The target is Viral coat protein P2 N-terminal domain-containing protein, from Gammaproteobacteria.

Target sequence: MSLPIRKLSQFPSVSASSVATLSLDELRGNAIHGIILEQGGTTFTKAHMTEIKVSVGGKSIIHGISGAQLQDLNDYDGLSATSDYVGIWFGDPTARTIFGQHLTDLDLSYYDQAGAVLEVTIGGATAPTLQAYAVLGPPKAAMGLRYSEADVAMTRALIRTVATPSAAVSKQSYSIGLGSSAGAAVRKIGMFHSNLTSVEYKKNGIAIHDDVSAALNSYLQAEFARVPQSGLYVLDHIVDANQGGADQTIDSRGRPFPMQVNLTTSAADTITVFADVRAALQLL

Starting minibinder sequence: MSFRERVEELVRELRRRYGKKGSVEVKEYDDYRYEVIIELDGLKLEYQIMKDDFDDLEFLIRFNYQ

Modelled complex:
């Protein structure tokens, strides 16, 4: 099976210190595996993309992430970017099965009445240009891979939290910000930091990730062909490229699990957290 | 009762129950979301919550006050 690549319509306006906005309505009736952004112009870096936002039916499923942060998350997955390209992936190109690769494709044949919009906030670039390309798959119901209706509704979302300890902390507890997304399955949690030295993750009182140092975490991830990035700690529930390993946030009766992330830092820090989740749009 | 008033009432309840000093601030983020800032015991947490989803915000605030 080949994945069609479609050059999208031109952004109506692309300029420094502005928001470039593109309707994705031309993709209605398709499943979106990913969107590739092509940067051009005199000086237009990933850091100049200060926010990348994708919304469906007025709900932002990707938001609050910079082009540089998106690059680092992709690089961790082994989905390298170049100076000219960065991908916004809904599906998982690294998954070991076709079912897993397309499970989280954004299916605009299922969400056929929802408007989808891409926005890129541009900082102080010089003469920037921007083009979007879509990597497409067939509607998930048409793939013959026995996706349930719940599976067809699934997409990838990034849920942003910022945690700012005012001093060095040892096992400082907080919620990872899944309140509005209770019922989502967590694929991984990316923590951008300066001083984070270890992480403990407790679920229902049991330490699933027992105060694992950044060094040990990175070593283990490299054995699974992930690519740890400086200043990015990833708690990866799908490190083996199996979306079935995503961490469930509710029990079989629909009740949230008690979930606790404990941070250890060597100094005060501002930790920007992206929970990478699989969820139906209504859970977001 | 307004969204802000519901948050203020919840925070007053939790301060009484747990005896913790702290604050919760709710700000506009965009047309669809609030930005919610919780400060407790030397930790500042910033969340973005859909405006029509008070139940999820209540869960989050209660979790952080416990």
């Amino acid at each position: 099976m080949s994945l069609p690549i479609r050059k999208l319509s031109q952004f109506p306006s692309v300029s420094a210190s502005s928001v470039a906005t593109l309707s994705l309505d031309e993709l209605r009736g398709n499943a979106i595996h990913g969107i590739i952004l092509e940067q051009g112009g005199t000086t237009f870096t990933k850091a100049h993309m200060t926010e990348i936002k994708v919304s469906v039916g007025g709900k932002s499923i990707i938001h609050g992430i910079s082009g540089a942060q998106l690059q680092d998350l992709n690089d961790y997955d082994g989905l390298s970017a170049t100076s000219d390209y960065v991908g916004i992936w809904f599906g998982d190109p690294t998954a070991r099965t076709i079912f897993g690769q397309h499970l989280t494709d954004l299916d605009l044949s299922y969400y056929d009445q929802a408007g989808a919009v891409l926005e890129v906030t541009i900082g102080g670039a010089t003469a920037p240009t921007l083009q979007a390309y879509a990597v497409l798959g067939p509607p998930k119901a048409a793939m013959g891979l026995r996706y349930s209706e719940a599976d067809v509704a699934m997409t990838r979302a990034l849920i942003r939290t910022v945690a700012t300890p005012s001093a060095a902390v040892s096992k400082q507890s907080y919620s990872i910000g899944l309140g509005s997304s209770a019922g989502a399955a967590v694929r991984k949690i990316g923590m951008f930091h300066s001083n984070l030295t270890s992480v403990e993750y407790k679920k229902n009182g049991i330490a699933i990730h027992d105060d694992v140092s950044a060094a040990l975490n990175s070593y283990l991830q490299a054995e699974f062909a992930r690519v740890p990035q400086s200043g990015l700690y990833v708690l990866d529930h799908i490190v083996d490229a199996n979306q079935g390993g995503a961490d469930q946030t509710i029990d079989s009766r629909g009740r949230p699990f008690p979930m606790q992330v404990n941070l250890t830092t060597s100094a005060a820090d501002t930790i920007t957290v992206f929970a990478d989740v699989r969820a139906a749009l209504q859970l977001l | 009762m307004s969204f802000r008033e519901r948050v203020e009432e919840l925070v007053r309840e939790l301060r009484r129950r747990y005896g913790k000093k702290g604050s919760v601030e709710v700000k506009e983020y965009d047309d669809y979301r609030y930005e919610v800032i919780i400060e407790l015991d030397g930790l500042k947490l910033e969340y973005q919550i859909m405006k029509d989803d008070f139940d999820d915000l209540e869960f989050l605030i209660r979790f952080n006050y416990q």

All structures here are computer models, and the binding effects estimated from them have not been tested by experiment.

## Step 1: L43G + D56K

L43G + D56K scores far below the starting design, our first baseline. Binder L43, on strand 3, rests against target P165 and Q172, while D56, on helix 2, meets target G179. Glycine removes a hydrophobic side chain and lysine reverses a charge. The variant has no reliable modeled pose, and either mutation could be responsible.

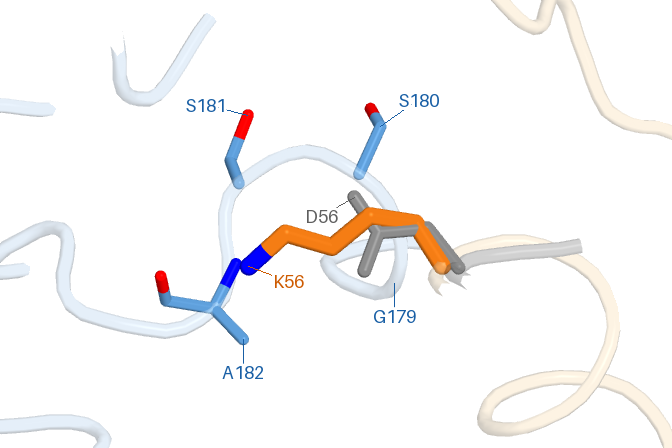
D56K overlaid on the earlier pose near target G179 and S180, with the old side chain gray, the new one orange and target residues blue. Throughout, dashed lines are the polar contacts of just the one model drawn; a bond that most other predictions lack is treated as absent in the text.

## Step 2: L43I + L45M

With L43I + L45M, predicted affinity is much lower. These strand 3 leucines cover target P165 and Q172 (L43) and A163 and Y174 (L45). Both replacements are hydrophobic, yet the binder cannot be placed with confidence, suggesting that shape matters at one or both positions.

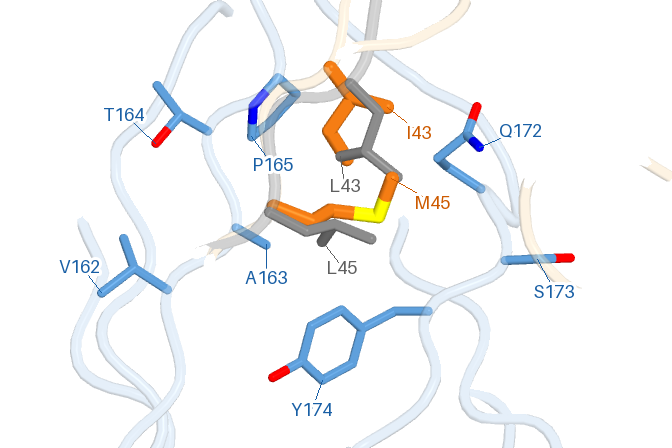
L43I + L45M near target A163, P165, Q172 and Y174.

## Step 3: L45F

L45F alone ranks far lower than the baseline. No dependable pose emerges, but a rigid aromatic ring may be too bulky for the space leucine fills against target A163 and Y174.

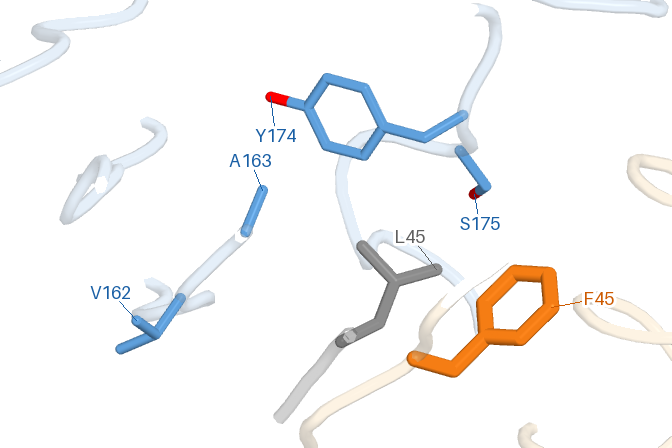
L45F laid onto the earlier pose beside target A163 and Y174.

## Step 4: E46T

E46T is expected to hurt considerably. Binder E46 lies against target V162, and their backbones hydrogen-bond as paired strands do. Threonine normally suits a strand and could keep that bond, so the uncertain pose that results may reflect a need for glutamate's length or charge.

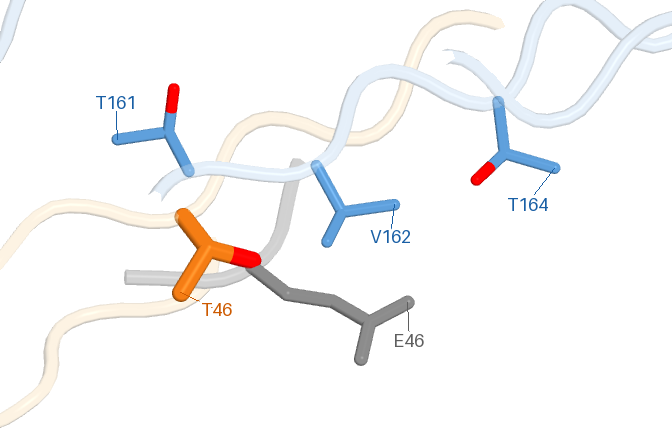
E46T beside target T161, V162 and T164.

## Step 5: Y47F

Y47F scores far below the baseline. On binder strand 3, Y47 leans on target T161 and hydrogen-bonds to the backbone of target S175. Phenylalanine lacks only the hydroxyl, yet yields no trustworthy pose, which points to that polar group as an anchor.

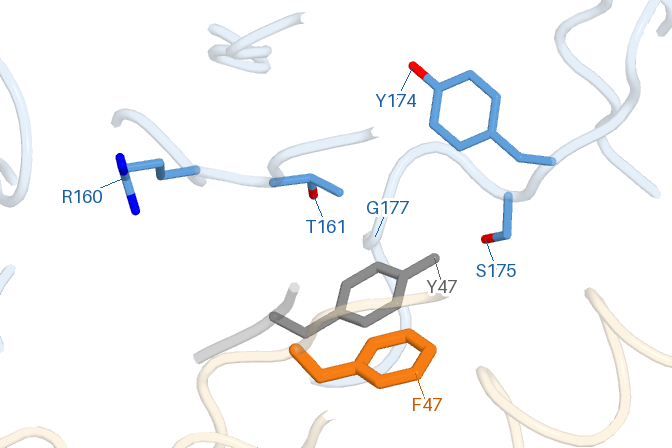
Y47F superimposed on the earlier pose near target T161 and S175.

## Step 6: M50N

Predicted affinity is higher with M50N. The methionine, on binder strand 3, only grazes target K59 and L284, whereas asparagine hydrogen-bonds to the backbone of L284, the last residue of the target sequence. A short amide probably suits this polar group better than a flexible hydrophobic chain does. M50N joins the baseline.

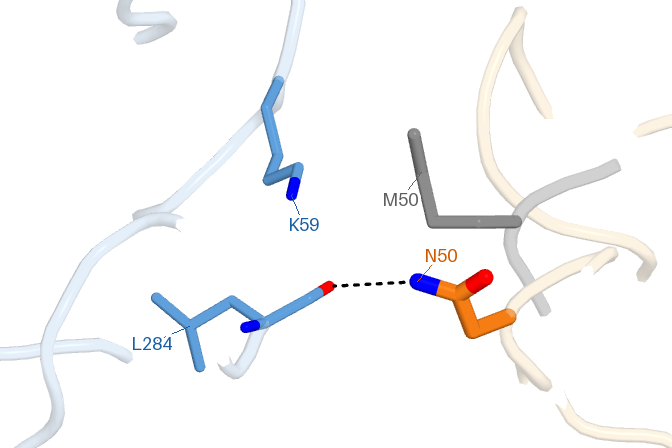
M50N beside target K59 and L284.

## Step 7: L45I

L45I ranks far lower than the new baseline, and its pose is unresolved. Isoleucine matches leucine in size but branches closer to the backbone. Together with L45F, this suggests that the surface at target A163 and Y174 favors leucine's particular shape.

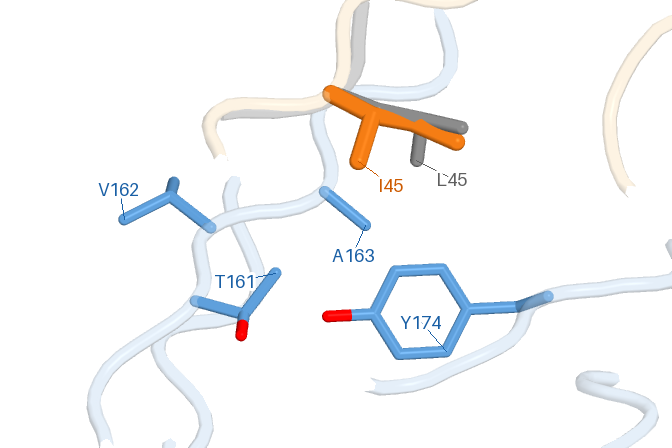
L45I near target A163 and Y174.

## Step 8: D30N

D30N lowers predicted affinity sharply. Binder D30, on strand 1, forms a salt bridge with target K53 in the starting model, but in the current baseline it merely brushes target S60. Losing the charge may matter, though so faint a contact does not explain why the pose becomes unreliable.

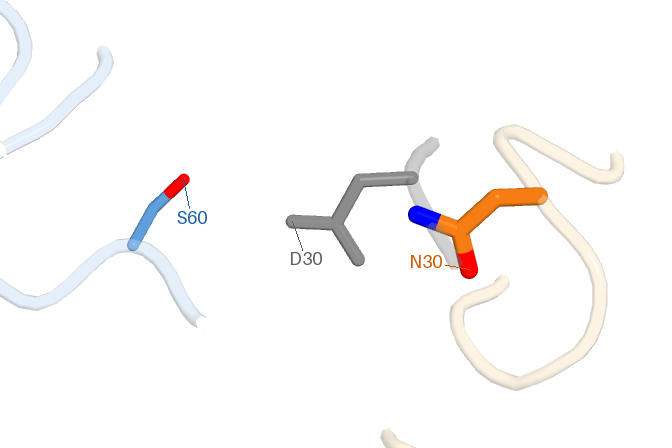
D30N overlaid on the earlier pose near target S60.

## Step 9: R33K + N64Q

R33K + N64Q scores far above the baseline. On binder strand 2, R33 hydrogen-bonds to the backbone of target S60; lysine keeps the positive charge but bonds to the backbone of target L284 instead. On helix 2, N64 hardly reaches target Y174, while the longer glutamine lies against it and hydrogen-bonds to the backbone of target S173. Either change could supply the gain, and both are carried forward.

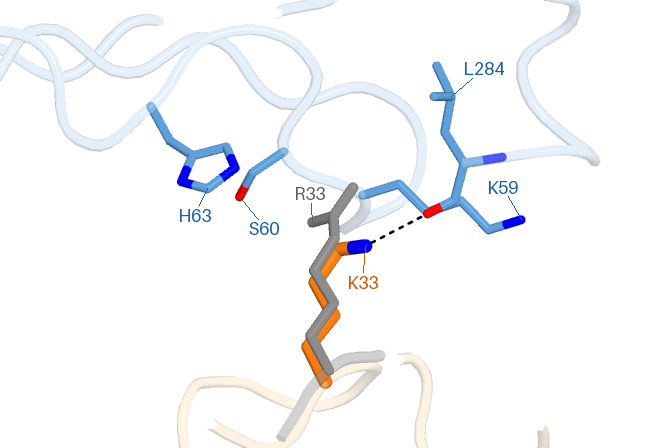
R33K among target K59, S60, H63 and L284.

## Step 10: G42F + Y47G

G42F + Y47G is expected to hurt badly, and gives no convincing pose. Binder G42 sits in a loop whose backbone hydrogen-bonds to target S166, a geometry phenylalanine might strain. Y47G removes both the ring against target T161 and G177 and the bond to target S175. Given step 5, that loss could suffice by itself.

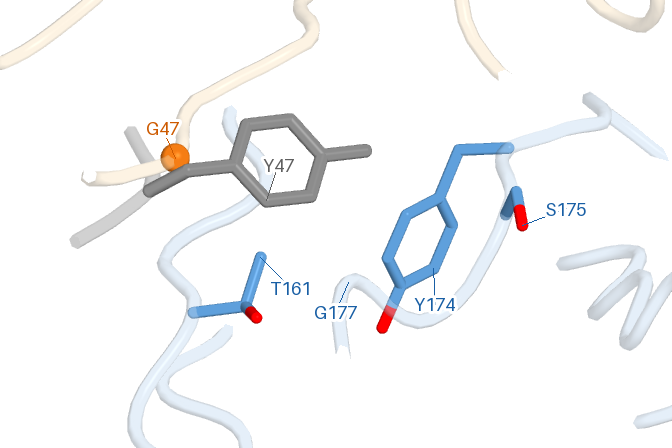
Y47G laid onto the earlier pose near target T161, S175 and G177.

## Step 11: F63K + Q64Y

Predicted affinity is much lower for F63K + Q64Y. On binder helix 2, F63 spreads across target S173, Y174, S175 and Q260; lysine replaces this with a hydrogen bond to S173. Y64 bonds to the target's S175 backbone, giving up glutamine's contacts with S173 and Y174. Binder N50 also loses its bond to target L284, and binder L60 leaves target G177. The new bonds apparently cannot offset these losses.

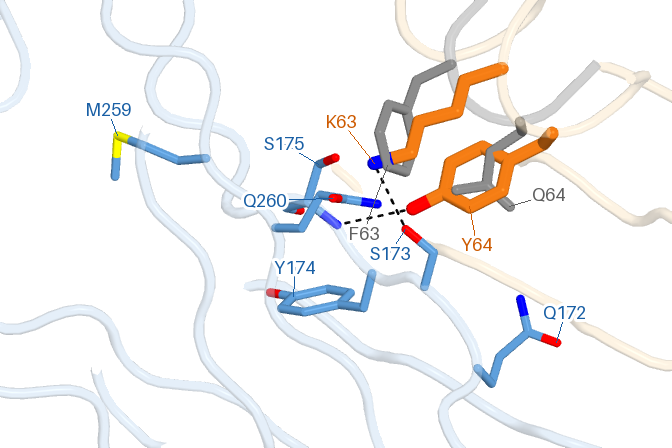
F63K + Q64Y beside target S173, Y174, S175 and Q260.

## Step 12: S23D + F63K

S23D + F63K ranks far lower than the baseline. Position 23, on binder strand 1, has no stable target contact before or after. K63 now lies against target P258, away from phenylalanine's patch. Binder Q64 gains a bond to the target's S175 backbone, while binder Y29 loses one to target H63. F63K is the likelier cause, although S23D could act indirectly.

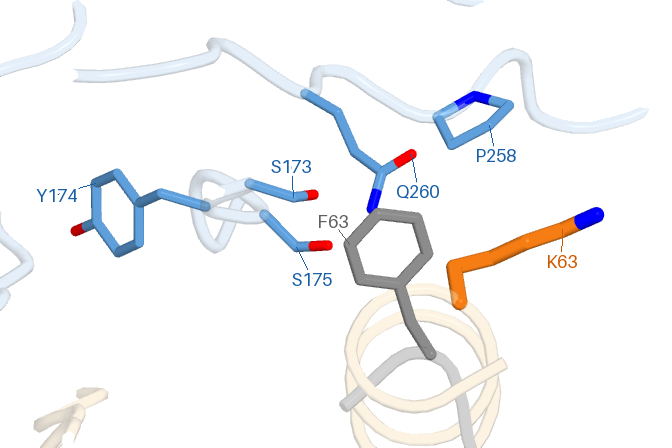
F63K near target S173, Y174, S175, P258 and Q260.

## Step 13: F63N

F63N scores below the baseline. Asparagine hydrogen-bonds to target S175 but gives up the ring's broad contact from target S173 through S175 and with Q260. This isolated mutation suggests that covering the patch is worth more than a polar bond to it.

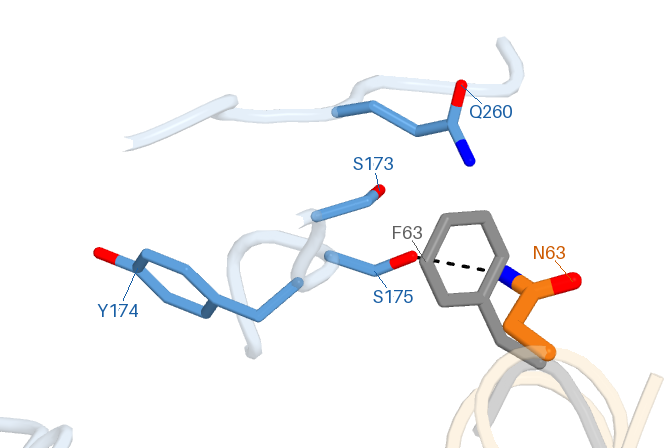
F63N beside target S173, Y174, S175 and Q260.

## Step 14: Y47W

Y47W is expected to hurt. Tryptophan preserves the hydrogen bond to the target's S175 backbone but loses tyrosine's packing against target T161 and G177. Binder F63 shifts off target S173, Y174 and S175 toward P258, perhaps to accommodate the larger ring. New bonds from binder D30 to target S60 and binder Q64 to the S175 backbone evidently do not compensate.

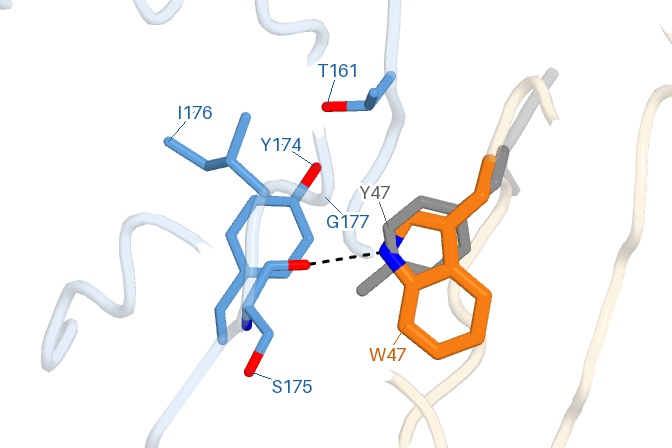
Y47W near target T161, S175 and G177.

## Step 15: Y32W + Q48K

Y32W + Q48K falls far below the baseline in score. In a binder loop, Y32 touches target G58 and bonds to the G57 backbone; tryptophan bonds to the G58 backbone instead and also reaches target K59. On strand 3, Q48 hydrogen-bonds to target H63, whereas lysine only rests against it and brings positive charge near target R160. Elsewhere, binder D30 gains a bond to target S60 and binder F63 leaves target S173. Charge repulsion is a plausible cause, but neither mutation is tested alone.

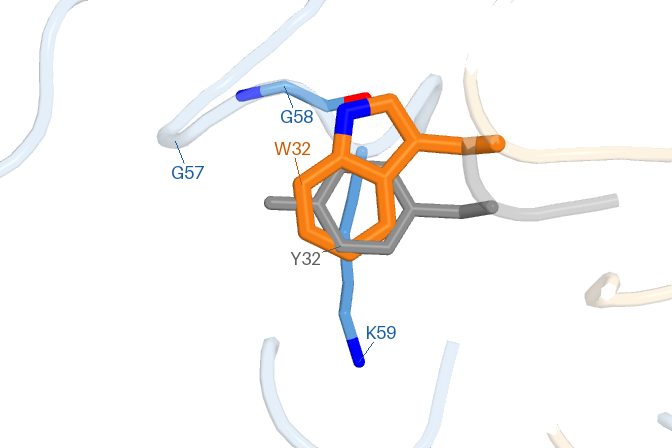
Y32W beside target G57, G58 and K59.

## Step 16: Y47L + F63L

For Y47L + F63L, predicted affinity is far lower. Binder L47 still touches target T161 but loses G177 and cannot make tyrosine's bond to S175. Of phenylalanine's target partners, binder L63 retains only Q260. Binder L43 gains contact with target Y174, and binder Q64 bonds to the S175 backbone, yet the smaller leucines seem poor substitutes for the rings.

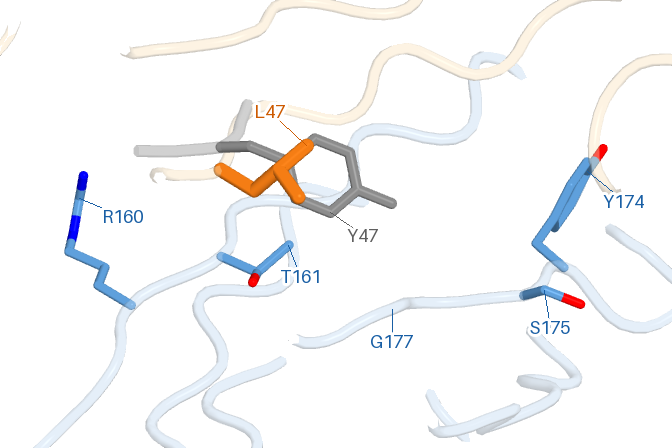
Y47L near target T161, S175 and G177.

## Step 17: Y29W + L43R

Y29W + L43R ranks far lower, with no credible pose. Tryptophan removes the hydroxyl from binder Y29, which hydrogen-bonds to target H63, and arginine puts a charge where binder L43 meets target P165 and Q172. Either could disrupt the interface.

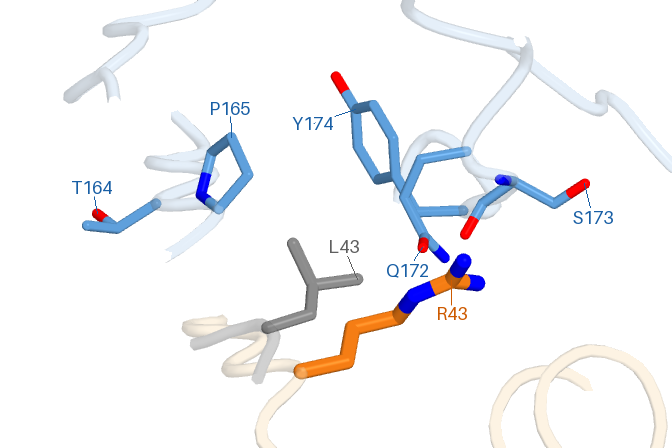
L43R superimposed on the earlier pose near target P165 and Q172.

## What the target wants

The best design carries R33K + M50N + N64Q. It ranks far higher than the start and has a confidently modeled interface.

Final sequence: MSFRERVEELVRELRRRYGKKGSVEVKEYDDYKYEVIIELDGLKLEYQINKDDFDDLEFLIRFQYQ

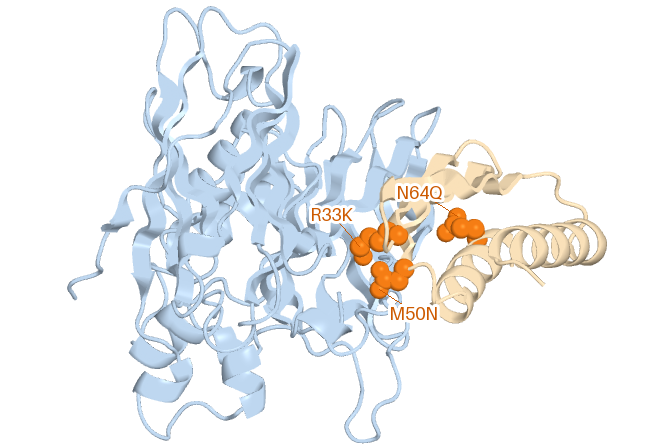
The final complex, with the target pale blue, the binder pale orange and side chains that differ from the start as orange spheres.

The predictions favor a binder whose strand 3 and preceding loop pair with the target backbone: G42 with target S166, K44 with target T164 and E46 with target V162. Along this strand they prefer leucine at 45, glutamate over threonine at 46, and tyrosine at 47, which combines packing with a hydrogen bond to target S175. Leucine also looks safest at 43, although it is only ever replaced alongside another mutation.

On binder helix 2, the models favor phenylalanine at 63 to cover target S173 through S175 and Q260, with L60 against target S175 and G177. Around this core, they favor polar side chains that reach the target backbone. Binder N50 and K33 bond to target L284, and binder Q64 to target S173, though K33 and Q64 are supported only as a pair. In the final model, binder N50, D53 and D56 also bond to target S180, and binder Y29 and Q48 to target H63.

The predictions argue against reshaping binder L45, replacing either ring at 47 or 63, neutralizing D30 and, more tentatively, placing positive charge near target R160. Even conservative substitutions in the core can be expected to weaken binding, and an added hydrogen bond seems most useful where it costs no existing packing.